Minibinder variants against a polymerase/histidinol phosphatase N-terminal domain-containing protein

Target sequence: MKLDLHIHSNHSRDASGSPKDILRLCRMVGLDGFAITDHNAIEGSLEAFSAAKAEGAIVVRGVEVSSSEGHVLAFGVGELIPRGLTAAETIEKIHAAGGVCVAAHPKRFPSGVGLELAKTGKFDGIEVINSGSSRRSNRLARKVAEEKGFAVTAGSDAHALEQVGRAYTIVDTVGSEDDVIEAIRKGSTRAGGRSRTSVEGVRYSWETLVEWLRGDFRRL

Starting binder sequence: MTKLERMIEIAKDLIGRLEYFMANPNDEEHPDFDYLYSIFNMVELIKDSPYEPHYADILFEEYDKLVQ

In silico complex, binder last:
């Protein structure tokens, strides 16, 4: 079964898809389930989770937590995890809430915790394919997971609906959120999907810098 | 030079390096090819700098590595 475990809804300031639209889109793009992992917000995730029965999708509750050292994905939590703590404190809070924690795109600087902290932190898994990250970044994350025997996850890091399902976590049998959480704890997950190409990265970076120079910093 | 002025100069330099690869996307022999990954990371620091002021200091460290 295929689950995109990294999606931003319109509860993130930089994303546009509603939780309801993501839920309806899920089967259309070949997913069996997903997690909405909004930046330091759980409302979109809980909305999709509550609505999951009507749509026949497996929804995993999630959040992308901004620790002082980088982003951490929390899965299977029903309450917001405090932002701005150390990665170690963030991991402890996630575990105390009964969830699992995954190092989000760990090589993607500056938002990733970095490969060294991904290795040494008490993470339950590592995100080895993030569709907003380069092939090189994803390969380095996968190499860490393979060397250490960590559980793997993957997600699109979608900020718009057309990006949903570009990467996904593969679990053999899933009836509920609990089965996905247990597969991460056991290390029985696989990763599929694609990375951002170097050509896409060059174009995006050029456009981003041009737009930044033209106006946005002048308003701030 | 102010932090903002230095960030503007860095952004202009990075645009020039990226423009080469827009025209030559597969030139792996170019000296900056091995730095494309670092350039992408510096762009993320610049993009989020209005929301994360300390990203400017991180950017300056990363850029110094590129030009040394």
């Amino acid at each position: 079964m295929k689950l995109d475990l990294h999606i931003h809804s319109n509860h993130s300031r930089d994303a546009s898809g509603s939780p309801k639209d993501i839920l309806r889109l899920c089967r259309m793009v070949g997913l069996d389930g997903f997690a909405i992992t909004d930046h330091n917000a759980i409302e979109g995730s809980l909305e999709a989770f509550s609505a999951a029965k009507a749509e026949g999708a497996i929804v995993v509750r999630g959040v992308e937590v901004s620790s002082s050292e980088g982003h951490v994905l929390a899965f299977g939590v029903g309450e917001l995890i405090p932002r701005g703590l150390t990665a170690a404190e963030t991991i402890e809070k996630i575990h105390a809430a009964g969830g699992v924690c995954v190092a989000a795109h760990p090589k993607r600087f500056p938002s990733g915790v970095g490969l060294e902290l991904a290795k040494t932190g008490k993470f339950d898994g590592i995100e080895v394919i993030n569709s907003g990250s380069s092939r090189r970044s994803n390969r380095l994350a996968r190499k860490v997971a393979e060397e250490k025997g960590f559980a793997v996850t993957a997600g699109s890091d979608a900020h718009a609906l057309e990006q949903v399902g570009r990467a996904y976590t593969i679990v053999d049998t899933v009836g509920s959120e609990d089965d996905v959480i247990e597969a991460i704890r056991k290390g029985s997950t696989r990763a599929g999907g694609r990375s951002r190409t170097s050509v896409e990265g060059v174009r995006y970076s050029w456009e981003t810098l041009v737009e930044w120079l033209r106006g946005d910093f002048r308003r701030l | 030079m102010t932090k903002l002025e230095r960030m503007i100069e860095i952004a202009k330099d990075l645009i020039g390096r990226l423009e080469y690869f827009m025209a030559n996307p597969n030139d792996e022999e170019h000296p900056d090819f091995d730095y494309l990954y670092s350039i992408f990371n510096m762009v993320e620091l610049i993009k989020d700098s209005p929301y994360e002021p300390h990203y400017a200091d991180i950017l300056f460290e990363e850029y110094d590595k590129l030009v040394q």

All structures and binding outcomes here are computed predictions, not measurements.

Does Y37Q/P50K/K65D weaken or strengthen the starting binder's predicted binding to the target?

Result: Weakens, greatly. Originally, binder Y37 hydrogen-bonds to target S137, P50 rests against target L220, and K65 has no stable partner. The candidate cannot be placed reliably, so its contacts cannot show which substitution is responsible. The starting binder remains the parent sequence, the best so far, on which each candidate is built and against which it is judged.

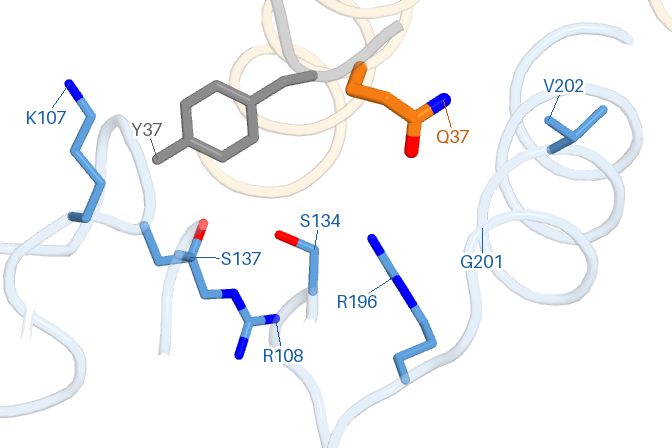
Y37Q overlaid on the parent's pose, with the old side chain gray, the new one orange, and target residues including S134 and S137 blue. The close-ups each come from a single predicted structure, whose polar contacts are dashed; the text follows the consensus of the predictions, so the two can differ.

Does M22R/I46H weaken predicted binding?

Result: Yes, severely, and no reliable binding position emerges. In the parent sequence, M22 lies against target V202 and W206, and I46 against target L209 and W212. These hydrophobic patches probably offer too little to compensate for burying polar side chains.

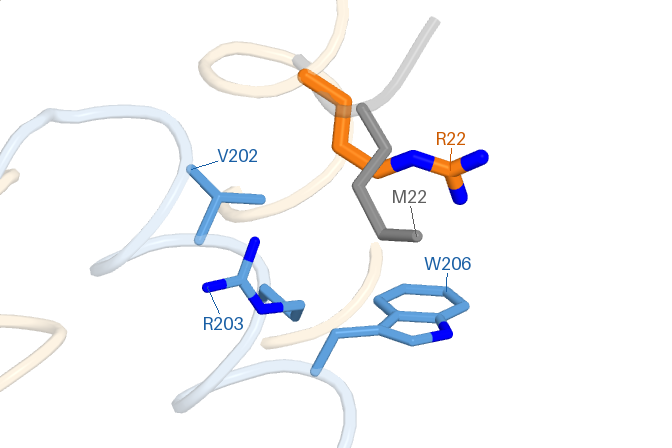
M22R beside target V202, R203 and W206.

Is predicted binding with V43S/P50I increased, decreased or unchanged?

Result: Essentially unchanged. In the binder's second helix, S43 gives up valine's contact with target T208 but stays against L209 and gains a hydrogen bond to S205. Binder I50 meets target R13 and F217 instead of L220. Gains may offset losses, and neither substitution is kept.

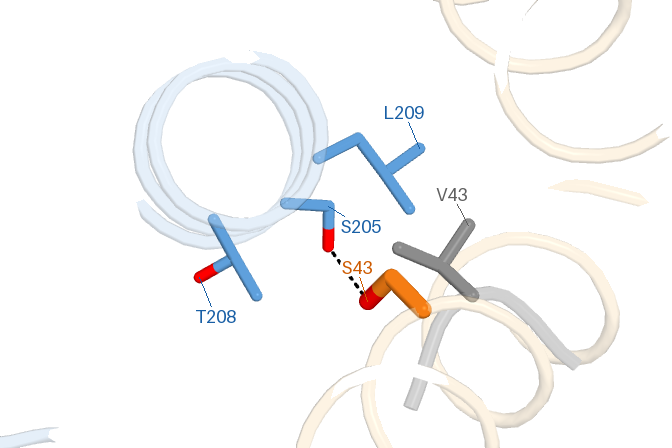
V43S beside target S205, T208 and L209.

Is Y37D/N41D likely to strengthen binding?

Result: Yes, it is predicted to. Binder position 37 moves its hydrogen bond from target S137 to S134, while position 41 stays against target F109. Acidic side chains may suit a surface bordered by target R108 and R136, though the two substitutions' contributions cannot be separated. This candidate becomes the parent sequence.

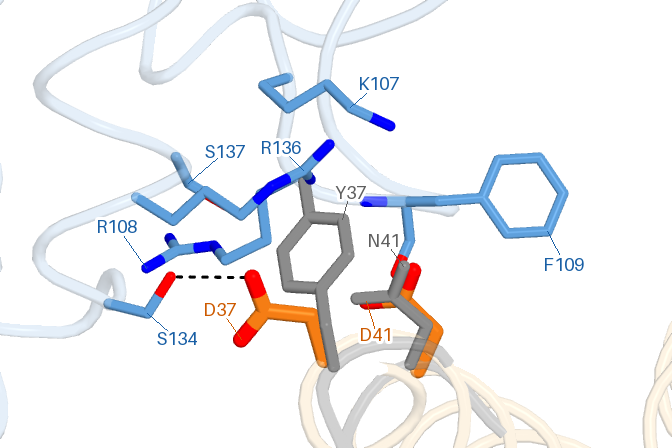
Y37D/N41D with target R108, F109, S134, R136 and S137.

How does V43Y/K47Y affect the binder's predicted affinity?

Result: Affinity decreases sharply in the model, which finds no dependable pose. Binder V43 normally nestles among target S205, T208 and L209, with K47 also against T208. Tyrosine may be too bulky where these helices meet, so the parent sequence stands.

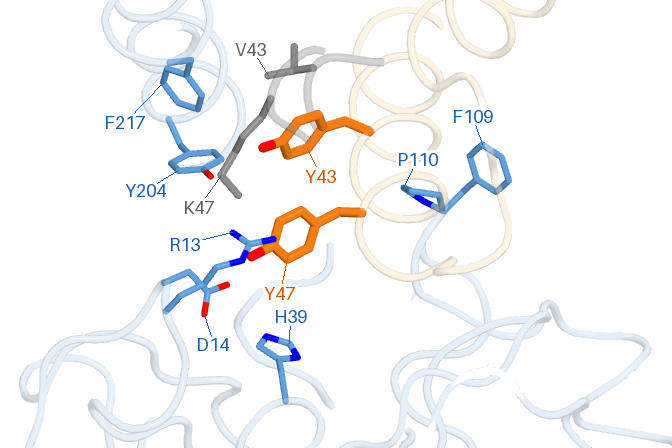
V43Y/K47Y overlaid on the parent's pose, with target R13, D14, F109 and Y204.

Does L4H/D41Y/K47M weaken or strengthen modelled binding?

Result: Weakens, by a wide margin, and the binder shifts. Its H4 hydrogen-bonds to target D216, whereas leucine leaned on W212. Binder Y41 loses target F109, and M47 moves from target T208 to W212. Disturbed packing around both aromatic residues plausibly explains the decline.

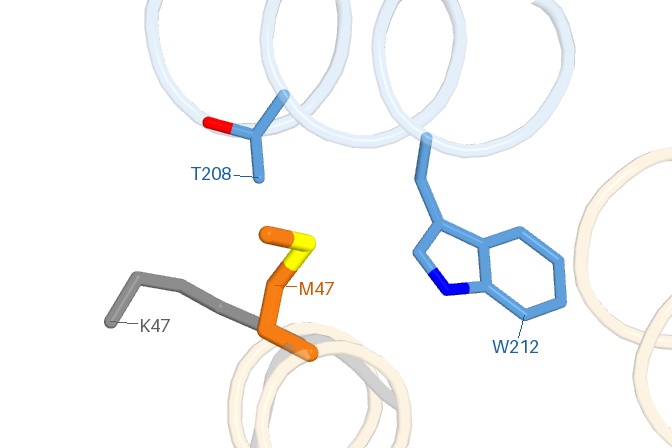
K47M with target T208 and W212, the old binder overlaid on the new pose.

Does K12F/N26I/S49A weaken predicted binding?

Result: No, it greatly strengthens it. In the first helix, F12 settles against target L213, which lysine only grazed, a plausible hydrophobic gain. Binder I26 brushes target S198, and A49 loses serine's faint contact with target W212. Elsewhere, binder E28 engages target S134 and R135, while D37 loses its hydrogen bond. No single substitution can take the credit, and all three enter the parent sequence.

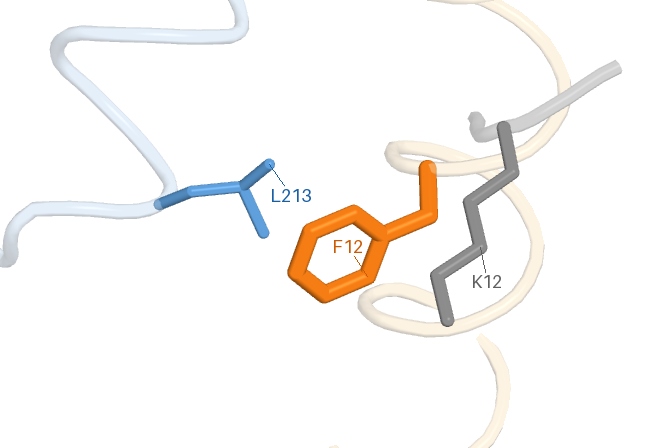
K12F beside target L213.

Is computed binding with I26N/F40Q/Y51D increased, decreased or unchanged?

Result: Decreased, steeply. Binder F40 covered target G201, V202 and S205, whereas Q40 hydrogen-bonds to target R196 and the G132 backbone. Binder D51 replaces packing against target R13 with a salt bridge, N26 has no lasting partner, and E28 loses its contacts with target S134 and R135. The new polar bonds apparently cannot repay the lost aromatic packing and loop contacts.

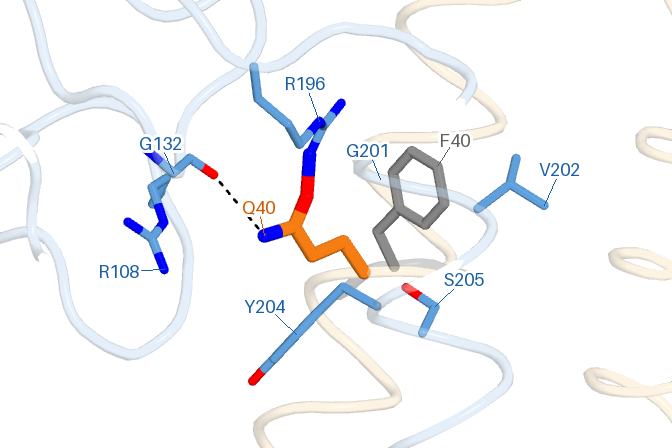
F40Q with target G132, R196, G201, V202 and S205.

Is D37E/L45M likely to strengthen binding?

Result: Yes, according to the prediction. Binder E37 hydrogen-bonds to target S134, which D37 no longer held, perhaps because glutamate reaches farther. M45 keeps leucine's partners, target F109 and P110. Binder F33, Y51 and E52 also gain contacts, so the benefit may be distributed. Both substitutions join the parent sequence.

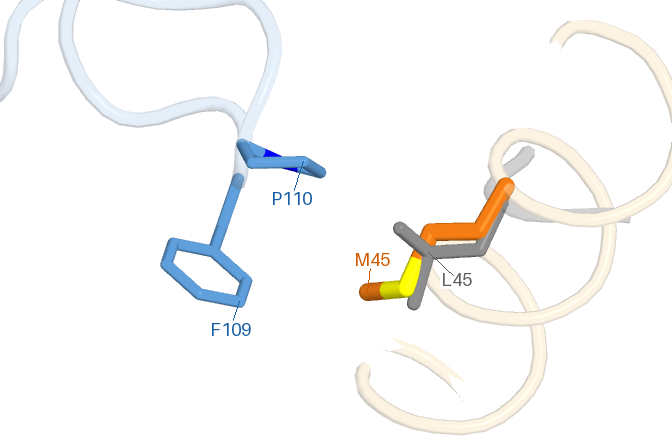
L45M beside target F109 and P110.

What does E19D/F21Y/E28D do to predicted affinity?

Result: It has no discernible effect. Binder D19 keeps the hydrogen bond to target W206 but loses the packing, and Y21 only skims target V202. In the binder's loop, D28 forms salt bridges with target R135 and R139, possibly compensating. The parent sequence is retained.

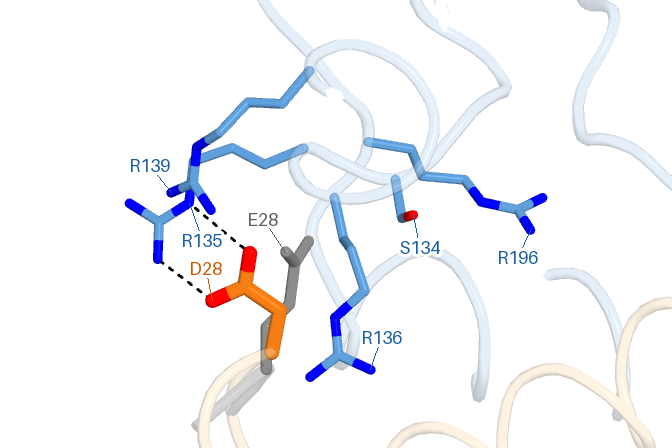
E28D with target S134, R135, R136 and R139.

Does F12M/E29Q weaken or strengthen predicted binding?

Result: Neither; it holds steady. Binder M12 makes less contact with target L213 than phenylalanine does, and Q29 loses a marginal contact with target R135. New salt bridges from binder E28 to target R135 and R139 may balance this. Neither substitution is carried forward.

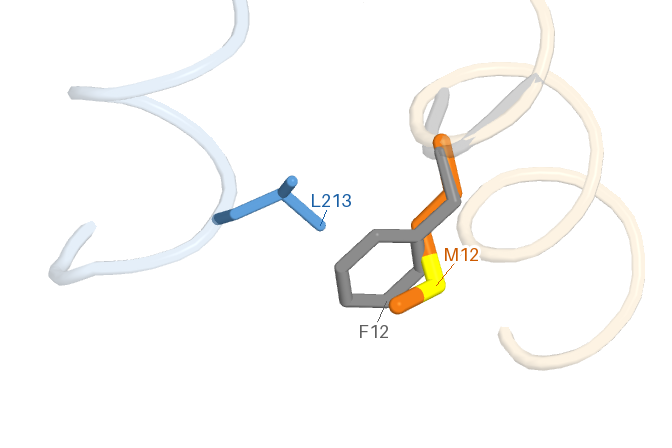
F12M beside target L213.

Does A11L/L36H weaken modelled binding?

Result: Yes, drastically. The binder's small A11 fits against target W212 and L213, whereas L11 lies against T208 and L209 in a displaced pose. Binder H36 loses target V202, as does L18. Crowding at position 11, polarity at 36, or both may push the helices out of register.

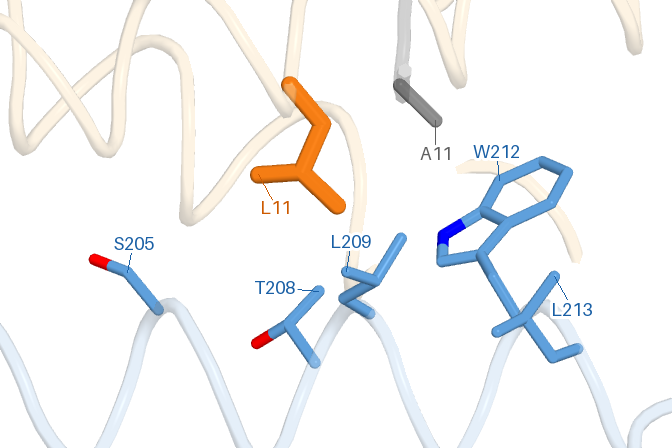
A11L with target T208, L209, W212 and L213.

Is predicted binding with I15F/E28Y/M45Y increased, decreased or unchanged?

Result: Decreased, heavily. Binder F15 reaches target W206, V210 and L213 as well as L209, but binder A11 loses L213 and E19 loses W206, suggesting that the ring crowds its neighbors. Y28 hydrogen-bonds to target R139 but drops the bonds to R135 and R136, and Y45 loses target F109. A side chain that touches more can still accompany a poorer overall fit.

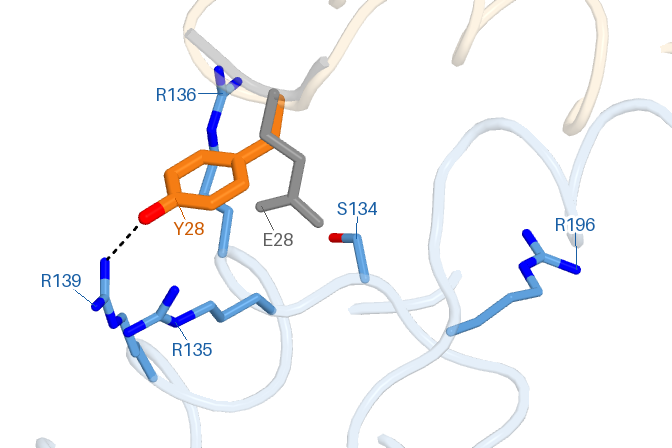
E28Y with target S134, R135, R136 and R139.

Is F12L/Y51W/Y55F likely to strengthen binding?

Result: No, it is expected to weaken it greatly. Binder L12 still meets target L213, but W51 loses target R13 and R83, and F55 moves from target P110 to W212. Binder L4 and I8 meanwhile lose W212, so replacing the tyrosines may rearrange packing well beyond their own sites.

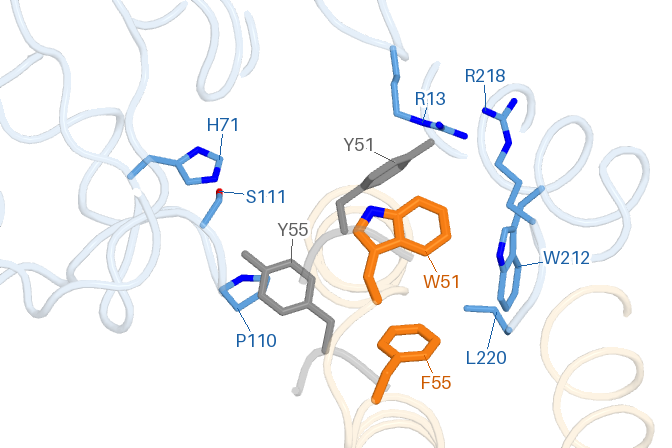
Y51W/Y55F with target R13, P110, W212 and R218.

How does I26V/E29Y affect computed affinity?

Result: There is no discernible change. Binder V26 keeps the hydrogen bond to target S198, which uses the binder's backbone and so probably tolerates a smaller side chain. Y29, like glutamate, only grazes target R135. The parent sequence stays as it is.

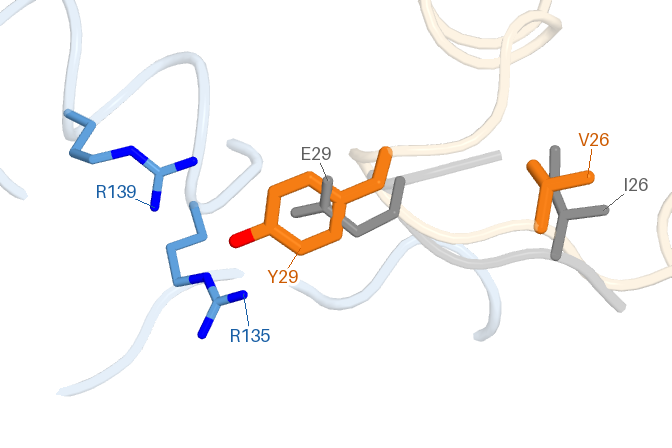
I26V/E29Y with target R135 and R139.

The best design overall carries K12F/N26I/Y37E/N41D/L45M/S49A and is predicted to bind far better than the start, with a confidently modelled interface.

Final binder sequence: MTKLERMIEIAFDLIGRLEYFMANPIDEEHPDFDYLESIFDMVEMIKDAPYEPHYADILFEEYDKLVQ

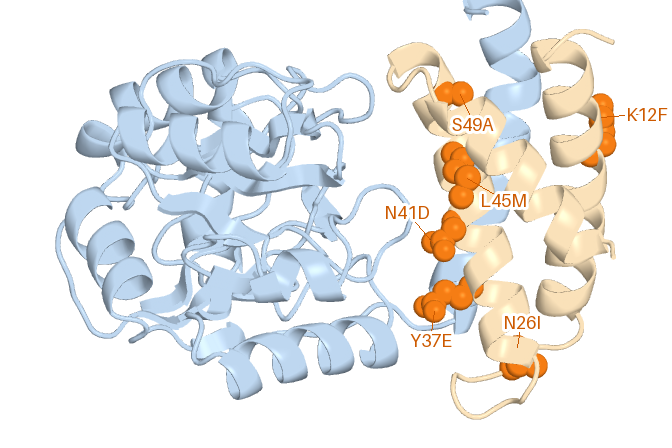
The whole final complex, with the target pale blue, the binder pale orange, and side chains that differ from the start as orange spheres.

The predictions favor a closely fitted hydrophobic face along the target helix from V202 to L213. Binder L4, M7, I8, a small A11 and I46 surround target W212, F12 covers target L213, and I15 and V43 meet target L209. Binder L18, F21, M22, L36 and an aromatic F40 gather around target V202. A second patch sets binder D41, M45, Y55 and I58 against the target's F109 and P110 loop.

At the rim, the predictions favor acidic binder residues at 28, 34 and 37, facing target S134 to R136, and tyrosine at 51, by target R13 and R83. Modest changes such as V43S, F12M and I26V appear tolerated. Candidates with extra bulk at binder positions 11, 15 or 43, or polar replacements at 4, 22, 36, 40 or 46, all fare far worse in the model, so these are best avoided, although each is seen only alongside other substitutions.